The target is a nonstructural protein from Microvirus, possibly a single domain of it: MNIKVYAIRDICTGYMTPTFEINDAVAIRNFEHAVTSVDSVLRSHASDFDLFRIGQYDSDTGRMMPVEMPILLRSGKDVLLDA

The starting antibody Fv, numbered sequentially along each chain, is: VH: DVQLQESGPSLVKPSQTLSLTCSVTGDLFRVNAWSWIRKFPGNRLEYMGYVENEDNMDYNPSLKSRISITRDTSKNQYYLDLNSVTTEDTATYYCANVTGLYWGQGTLVTVSA VL: DIVLTQSPATLSVTPGNSVSLSCRASQSLIVALHWYQQKSHESPRLLIKFIKTLDSGIPSRFSGSGSGTDFTLSINSVETEDFGMYFCQQRYDDIWTFGGGTKLEIK

A model of the two together, with the target as the first chain:
Amino acid sequence: MNIKVYAIRDICTGYMTPTFEINDAVAIRNFEHAVTSVDSVLRSHASDFDLFRIGQYDSDTGRMMPVEMPILLRSGKDVLLDA
Amino acid sequence: DVQLQESGPSLVKPSQTLSLTCSVTGDLFRVNAWSWIRKFPGNRLEYMGYVENEDNMDYNPSLKSRISITRDTSKNQYYLDLNSVTTEDTATYYCANVTGLYWGQGTLVTVSA
Amino acid sequence: DIVLTQSPATLSVTPGNSVSLSCRASQSLIVALHWYQQKSHESPRLLIKFIKTLDSGIPSRFSGSGSGTDFTLSINSVETEDFGMYFCQQRYDDIWTFGGGTKLEIK
Repeated sequence: MNIKVYAIRDICTGYMTPTFEINDAVAIRNFEHAVTSVDSVLRSHASDFDLFRIGQYDSDTGRMMPVEMPILLRSGKDVLLDA
Repeated sequence: DVQLQESGPSLVKPSQTLSLTCSVTGDLFRVNAWSWIRKFPGNRLEYMGYVENEDNMDYNPSLKSRISITRDTSKNQYYLDLNSVTTEDTATYYCANVTGLYWGQGTLVTVSA
Repeated sequence: DIVLTQSPATLSVTPGNSVSLSCRASQSLIVALHWYQQKSHESPRLLIKFIKTLDSGIPSRFSGSGSGTDFTLSINSVETEDFGMYFCQQRYDDIWTFGGGTKLEIK
């Protein structure tokens, strides 16, 4: 079973610890919540953060299958402008 | 910016393989995965599949037995092969990036005897 | 398969008036609903991504709304350049599907 792998990129420090989600839609919703939540440190600097898909994980074989370059899915700046 | 151009034959006979090339130029740092879409007569759009690399690609299940999407990164070219075509495969074929921001101009392919 | 149903199939409008185009999904898309415009003899153009985010360079007279399975594209004060086809698209799955389109034409 292929599980998708995502990372938030901080313009200042690089890619944060990756997360696993079933698809892009779920990852994007969770990112939007994180950058708009009053309890999130991402909210105060949302324009510094972007969400990328970085690959897949095959849970049957244990293999990581990276993309060649991270794929930008959602910009924190755009999330703030929509809010 | 990024420019996409489809190229290939405009006429293909039934039972043959339709082969198209997407050539990509420009600022590729912003774009790194490619898809093929076709538009049938009557304005219905069908997503055919995408390629990011050999481990990150997929095909529309309706085409899976006869489609192949491949790439040559040294040439920045992406290829569509559709086997065993029929007149139902007559459509305008587009390449696009996976975010849908950049599209080629499209190429009409007619399948007829 | 996720089915997207667009209505109406054709919408006639006088320039200057406002319109709304409907897209209904066969299941929840969460945020993964996008809108394209296609004018005659042109390639599709991304208008709106993630339900309501205007793509760069898209006029502010375009807006998107909705949630779950029901989505709307609104055009405030239609201009003559806006006539053409409009398609909704889901990206919940890796294999996209498109709605059947709404043709926006001059009344």

All structures and binding outcomes here are computed predictions, and none comes from an experiment.

## Round 1: heavy-chain A33K

Heavy-chain A33, in CDR-H1, only grazes target I71. What does A33K do?

The modelled interface deteriorates sharply, and the antibody has no reliable placement. A long, charged lysine probably fits poorly beside this hydrophobic strand residue.

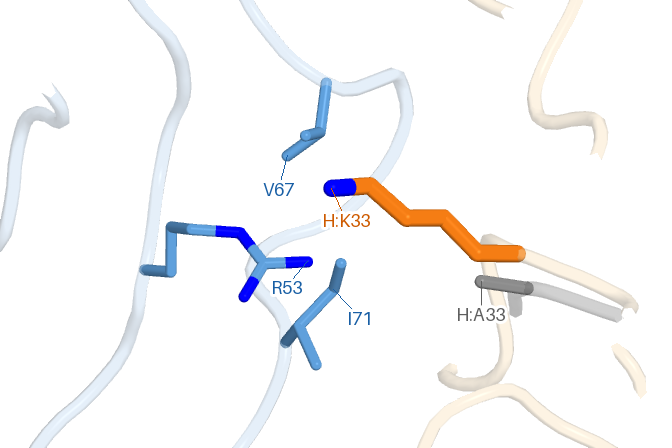
Heavy-chain A33K is laid onto the earlier pose, with the old side chain gray, the new one orange, and target R53, V67 and I71 blue. In every panel, a dashed line is a polar contact in that particular model; the description keeps to bonds found in a majority of the models.

## Round 2: heavy-chain E52D

Heavy-chain E52, in CDR-H2, forms a salt bridge with target R53 and rests against I71. How does the shorter acid of E52D fare?

The modelled interface deteriorates greatly, leaving the binding position uncertain. The charge is unchanged, so reach seems to matter.

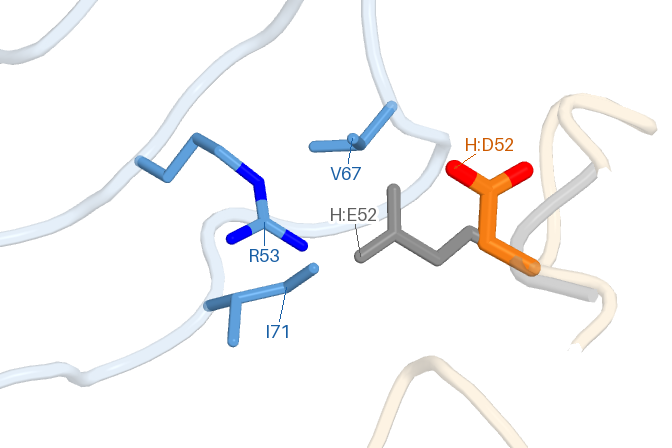
Heavy-chain E52D is laid onto the earlier pose near target R53, V67 and I71.

## Round 3: heavy-chain E52M

What if E52M puts a neutral side chain of similar length where heavy-chain E52 meets target R53 and I71?

Again the modelled interface deteriorates severely, with no dependable pose. Methionine could pack against isoleucine but lacks a carboxylate, suggesting that both length and polar chemistry count.

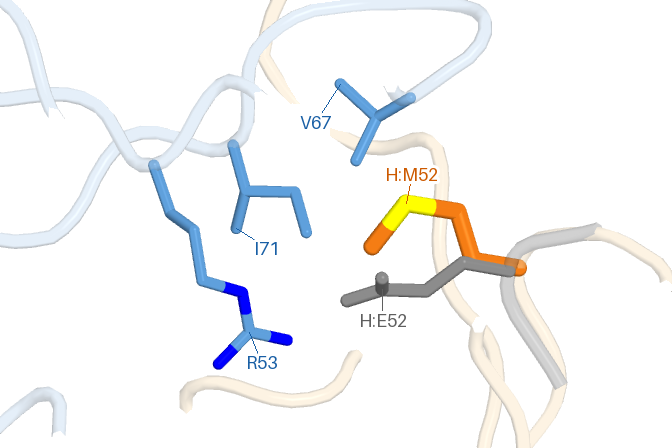
Heavy-chain E52M is shown with target R53, V67 and I71.

## Round 4: light-chain F50E + Y92L

Light-chain F50, in CDR-L2, lies against target I28 and R74, and light-chain Y92, in CDR-L3, against target N23 and A25. What follows from F50E + Y92L?

A large deterioration of the modelled interface follows, and the pose becomes uncertain. Losing the aromatic surfaces may cost packing, though neither mutation can be blamed alone.

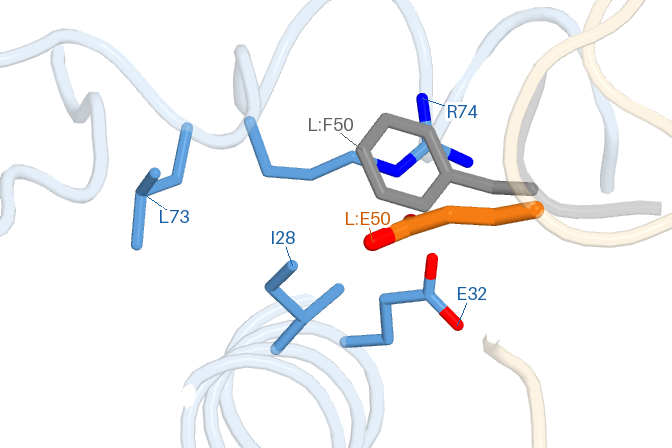
Light-chain F50E is laid onto the earlier pose near target I28, E32, L73 and R74.

## Round 5: heavy-chain N32F + light-chain F50A

Heavy-chain N32, in CDR-H1, hydrogen-bonds to the backbone of target M69 and P70 and packs against M69. Light-chain F50 covers target I28 and R74. How does N32F + F50A play out?

The modelled interface deteriorates drastically, with no trustworthy placement. Phenylalanine cannot make the amide's hydrogen bonds, and alanine leaves a ring's space unfilled; either could be responsible.

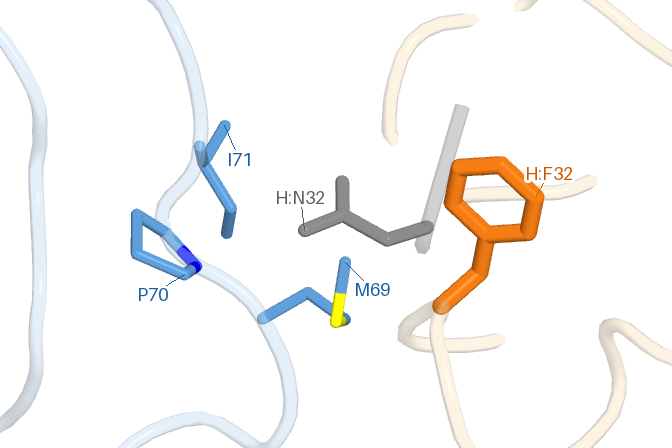
Heavy-chain N32F is shown with target M69, P70 and I71.

## Round 6: heavy-chain D55E

Heavy-chain D55, in CDR-H2, hydrogen-bonds through its backbone to target Q56 and leans on M65. What does lengthening it with D55E do?

The modelled interface holds about level, and the mutation is not kept. Glutamate still packs against target M65 and forms a salt bridge with R63, but the bond to Q56 is no longer seen. The gain and loss may cancel.

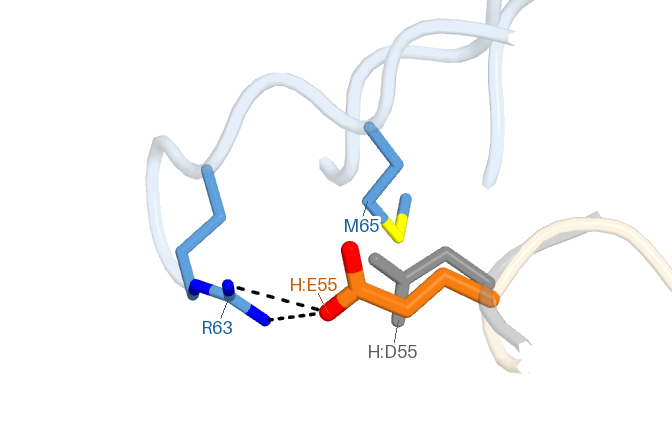
Heavy-chain D55E is shown with target R63 and M65.

## Round 7: light-chain T53R + D94Q

Light-chain T53, in CDR-L2, hydrogen-bonds to target R74 and D82 and packs against D78 and D82. Light-chain D94, in CDR-L3, pairs with target K4. What comes of T53R + D94Q?

The modelled interface deteriorates steeply, and no clear pose emerges. Arginine may crowd the threonine's site, while glutamine gives up a salt bridge. Their effects cannot be separated.

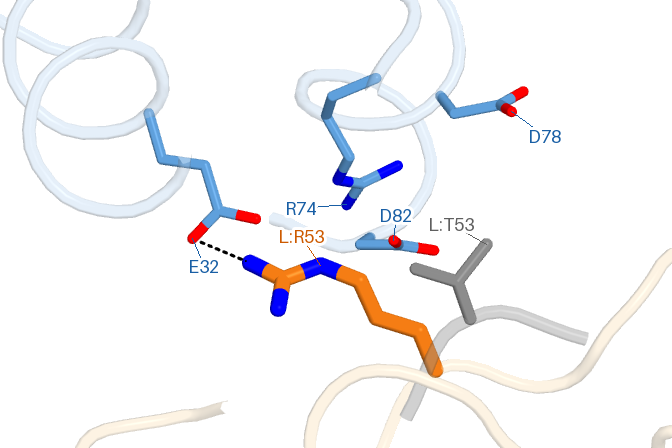
Light-chain T53R is shown with target E32, R74, D78 and D82.

## Round 8: heavy-chain D55V + light-chain T53I

Heavy-chain D55 meets target Q56 and M65, and light-chain T53 sits among target R74, D78 and D82. How does the hydrophobic pair D55V + T53I fare?

There is a large deterioration in the modelled interface, whose pose is now unreliable. Both mutations put nonpolar groups near charged target residues, and isoleucine lacks threonine's hydroxyl, so either may contribute.

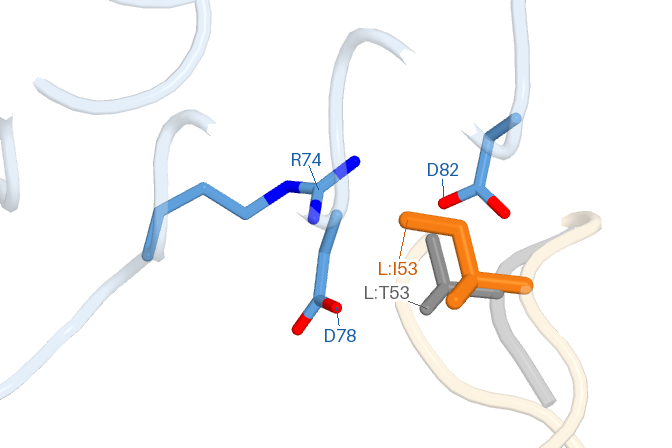
Light-chain T53I is shown with target R74, D78 and D82.

## Round 9: heavy-chain E52Y + N53S

Heavy-chain E52 contacts target R53 and I71, while heavy-chain N53 hydrogen-bonds to the backbone of target P66 and touches E68. What does E52Y + N53S do?

The modelled interface deteriorates severely and loses its defined placement. Removing the carboxylate is a plausible cause, though serine may also fall short of the target backbone.

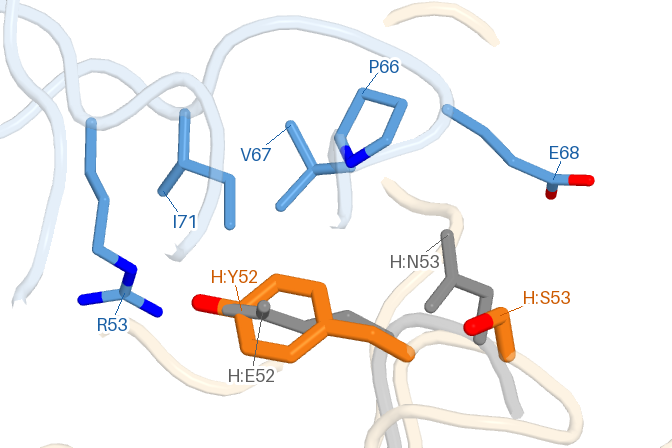
Heavy-chain E52Y + N53S is laid onto the earlier pose near target R53, P66, V67, E68 and I71.

## Round 10: heavy-chain D55N + N56P

Heavy-chain D55 touches target Q56 and M65. Heavy-chain N56 hydrogen-bonds to target Q56 and the backbone of M65 and P66, and rests on V67. What happens with D55N + N56P?

The modelled interface deteriorates greatly, without a convincing pose. Proline cannot donate hydrogen bonds and may reshape CDR-H2, but the lost charge at heavy-chain 55 could also matter.

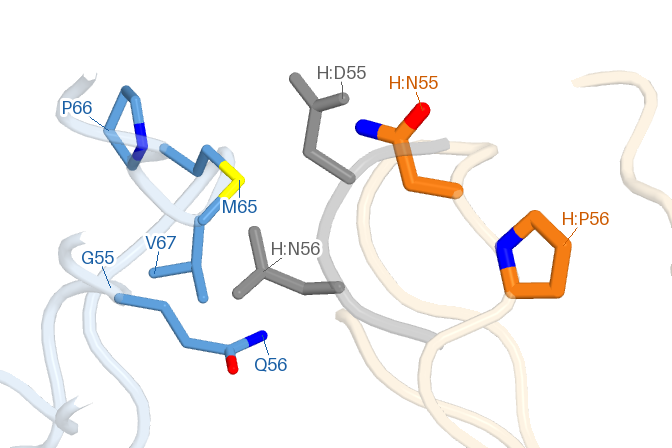
Heavy-chain D55N + N56P is laid onto the earlier pose near target G55, Q56, M65, P66 and V67.

## Round 11: heavy-chain E52K + light-chain I30Y

Heavy-chain E52 pairs with target R53, and light-chain I30, in CDR-L1, packs against the target helix at A25 and R29. Where does E52K + I30Y lead?

It leads to a sharp deterioration of the modelled interface and an uncertain placement. Lysine loses the carboxylate and would face a like charge in target R53. The tyrosine's own effect is unknown.

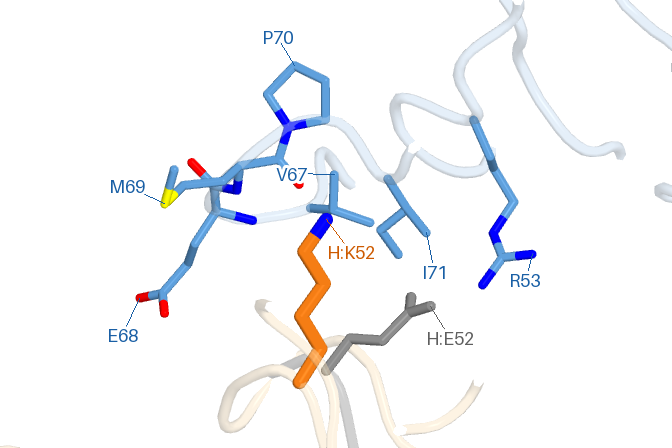
Heavy-chain E52K is laid onto the earlier pose near target R53, V67, E68, M69, P70 and I71.

## Round 12: heavy-chain E52Y

What does E52Y do by itself, replacing the heavy-chain glutamate beside target R53 and I71?

The modelled interface deteriorates drastically, again with no reliable pose. This mutation is therefore enough to account for round 9. Like the other replacements here, tyrosine probably cannot put a suitable acceptor where glutamate does.

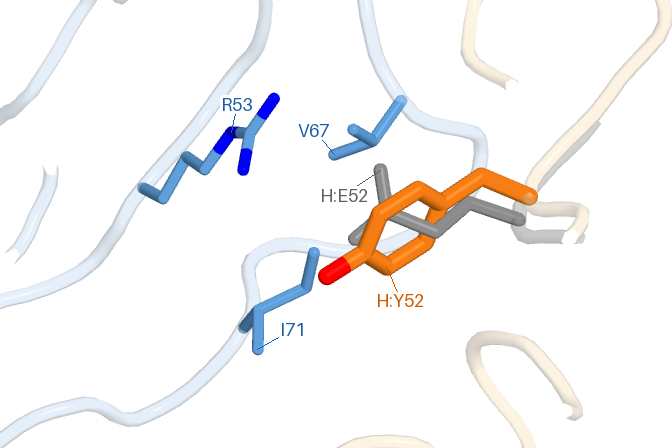
Heavy-chain E52Y is shown with target R53, V67 and I71.

## Round 13: heavy-chain D55M + light-chain T53E

Heavy-chain D55 lies by target Q56 and M65, and light-chain T53 by target R74, D78 and D82. How does D55M + T53E turn out?

The modelled interface deteriorates, and the placement is doubtful. Glutamate may be repelled by the target's aspartates, and methionine removes an acid near target R63. Neither is tested alone.

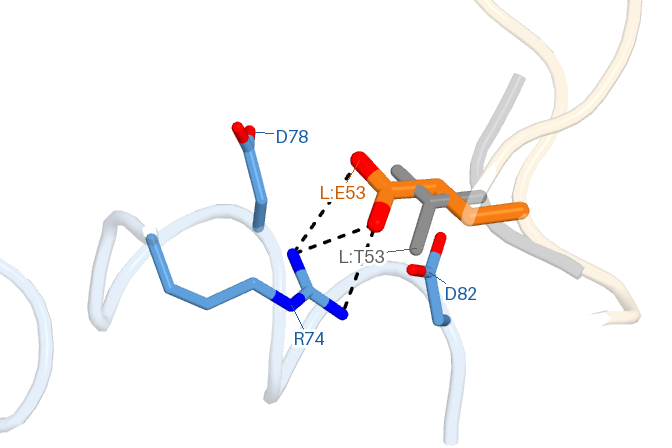
Light-chain T53E is shown with target R74, D78 and D82.

## Round 14: heavy-chain N32E + light-chain F50Y

Heavy-chain N32 bonds to the backbone of target M69 and P70, and light-chain F50 packs against target I28 and R74. What is the effect of N32E + F50Y?

The modelled interface deteriorates. Tyrosine keeps the ring's packing, and light-chain K52 gains a hydrogen bond to the backbone of target D82. However, the new glutamate makes no lasting contact, and heavy-chain N53 and N56 lose part of their hold on target M65, V67 and E68. This points toward N32E, without isolating it.

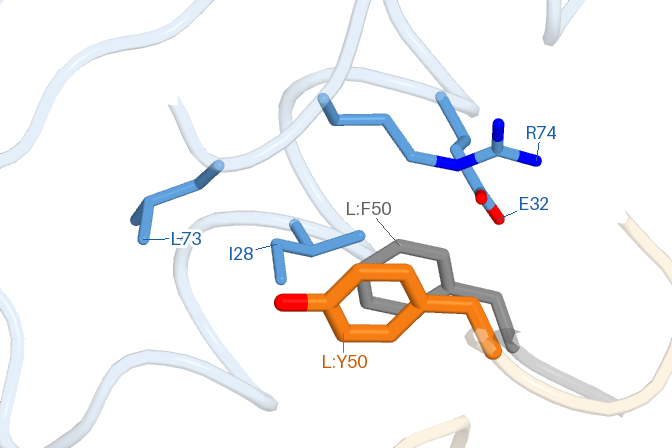
Light-chain F50Y is shown with target I28, E32, L73 and R74.

## Round 15: light-chain F50W

What happens when F50W alone enlarges the light-chain ring lying against target I28 and R74?

The modelled interface improves, making this the best design so far. Tryptophan keeps that packing and adds a hydrogen bond to the backbone of target L73, presumably through its indole NH. This appears to outweigh losing light-chain K49's salt bridge with target D78 and light-chain T53's packing against target D82.

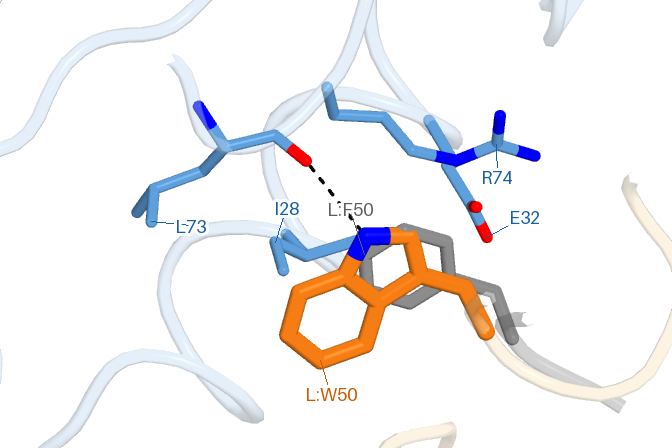
Light-chain F50W is shown with target I28, E32, L73 and R74.

## Round 16: heavy-chain D58E + V98Y

Neither heavy-chain D58, in CDR-H2, nor V98, in CDR-H3, keeps up any contact with the target. What does D58E + V98Y do to the best design so far?

The modelled interface improves, and both mutations are carried forward with light-chain F50W. The tyrosine hydrogen-bonds to target D24 and R53 and packs against I71, whereas the glutamate only brushes target Q56. Heavy-chain Y50 gains a hydrogen bond to target R53, and heavy-chain E52 bonds to the backbone of target M69 and no longer sits close to the like charge of E68. Against this, heavy-chain R30 approaches target R9, and light-chain I30 loses touch with target V26. The tyrosine's ring and hydroxyl seem suited to this mixed patch, but the gain belongs to the pair.

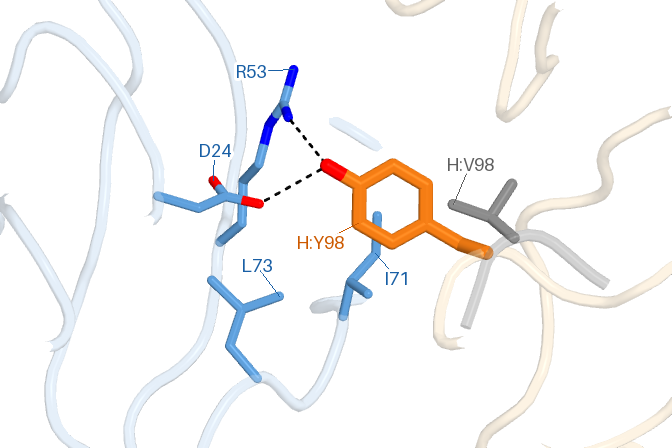
Heavy-chain V98Y is shown with target D24, R53, I71 and L73.

## Round 17: heavy-chain T99N + light-chain W96K

Heavy-chain T99, in CDR-H3, just grazes target L72, and light-chain W96, in CDR-L3, has no consistent target contact. How does T99N + W96K fare?

The modelled interface improves, and both mutations are kept. Asparagine hydrogen-bonds to the backbone of target L72, while lysine makes no lasting target contact. Light-chain D94 gains a salt bridge with target R53, light-chain I30 regains target V26, and heavy-chain R30 no longer sits near target R9. Light-chain Y92 loses a backbone hydrogen bond to target N23. The amide's bond plausibly helps, but the lysine could be acting indirectly.

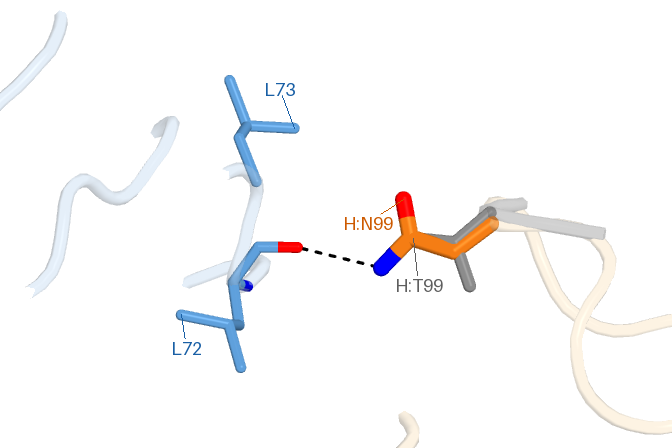
Heavy-chain T99N is shown with target L72 and L73.

## What this target wants from a binder

The best design overall carries heavy-chain D58E + V98Y + T99N and light-chain F50W + W96K. Its modelled interface is confidently placed and greatly improved over the start: VH: DVQLQESGPSLVKPSQTLSLTCSVTGDLFRVNAWSWIRKFPGNRLEYMGYVENEDNMEYNPSLKSRISITRDTSKNQYYLDLNSVTTEDTATYYCANYNGLYWGQGTLVTVSA VL: DIVLTQSPATLSVTPGNSVSLSCRASQSLIVALHWYQQKSHESPRLLIKWIKTLDSGIPSRFSGSGSGTDFTLSINSVETEDFGMYFCQQRYDDIKTFGGGTKLEIK

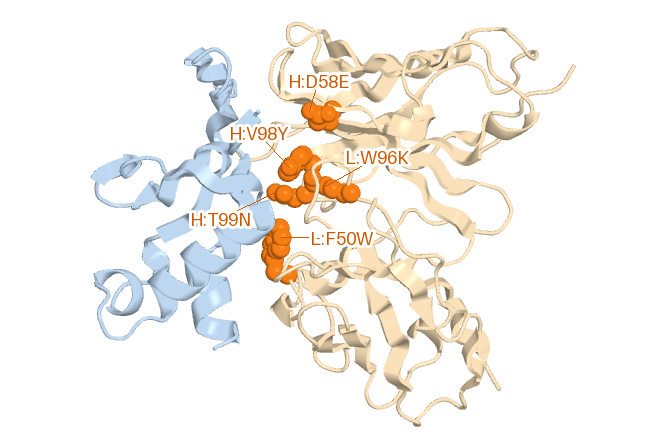
The final complex has the target in pale blue, the binder in pale orange, and the side chains that differ from the start as orange spheres.

The predictions favor polar side chains that reach the target's backbone from M65 to L73, as heavy-chain N32, N53, N56 and N99 and light-chain W50 do. Heavy-chain 52 favors glutamate over every replacement tried. In the final model it bonds to the backbone of target E68 and M69, with no salt bridge to R53, so its value probably goes beyond charge pairing. Target R53 is met instead by heavy-chain Y50 and Y98 and light-chain D94, which also pairs with target K4.

Packing is best served by a large aromatic at light-chain 50, against target I28 and R74, and by a small residue at heavy-chain 33, beside target I71. Light-chain I30 and Y92 cover the target around A25. Either acid suits heavy-chain 55, and the small, polar light-chain T53 appears suited to target R74 and D82.

The predictions argue against lysine at heavy-chain 33 and against replacing heavy-chain E52. With less certainty, since these mutations came in pairs, they also disfavor removing the light-chain aromatic rings, replacing light-chain T53, or giving up the heavy-chain asparagines that hold the target backbone.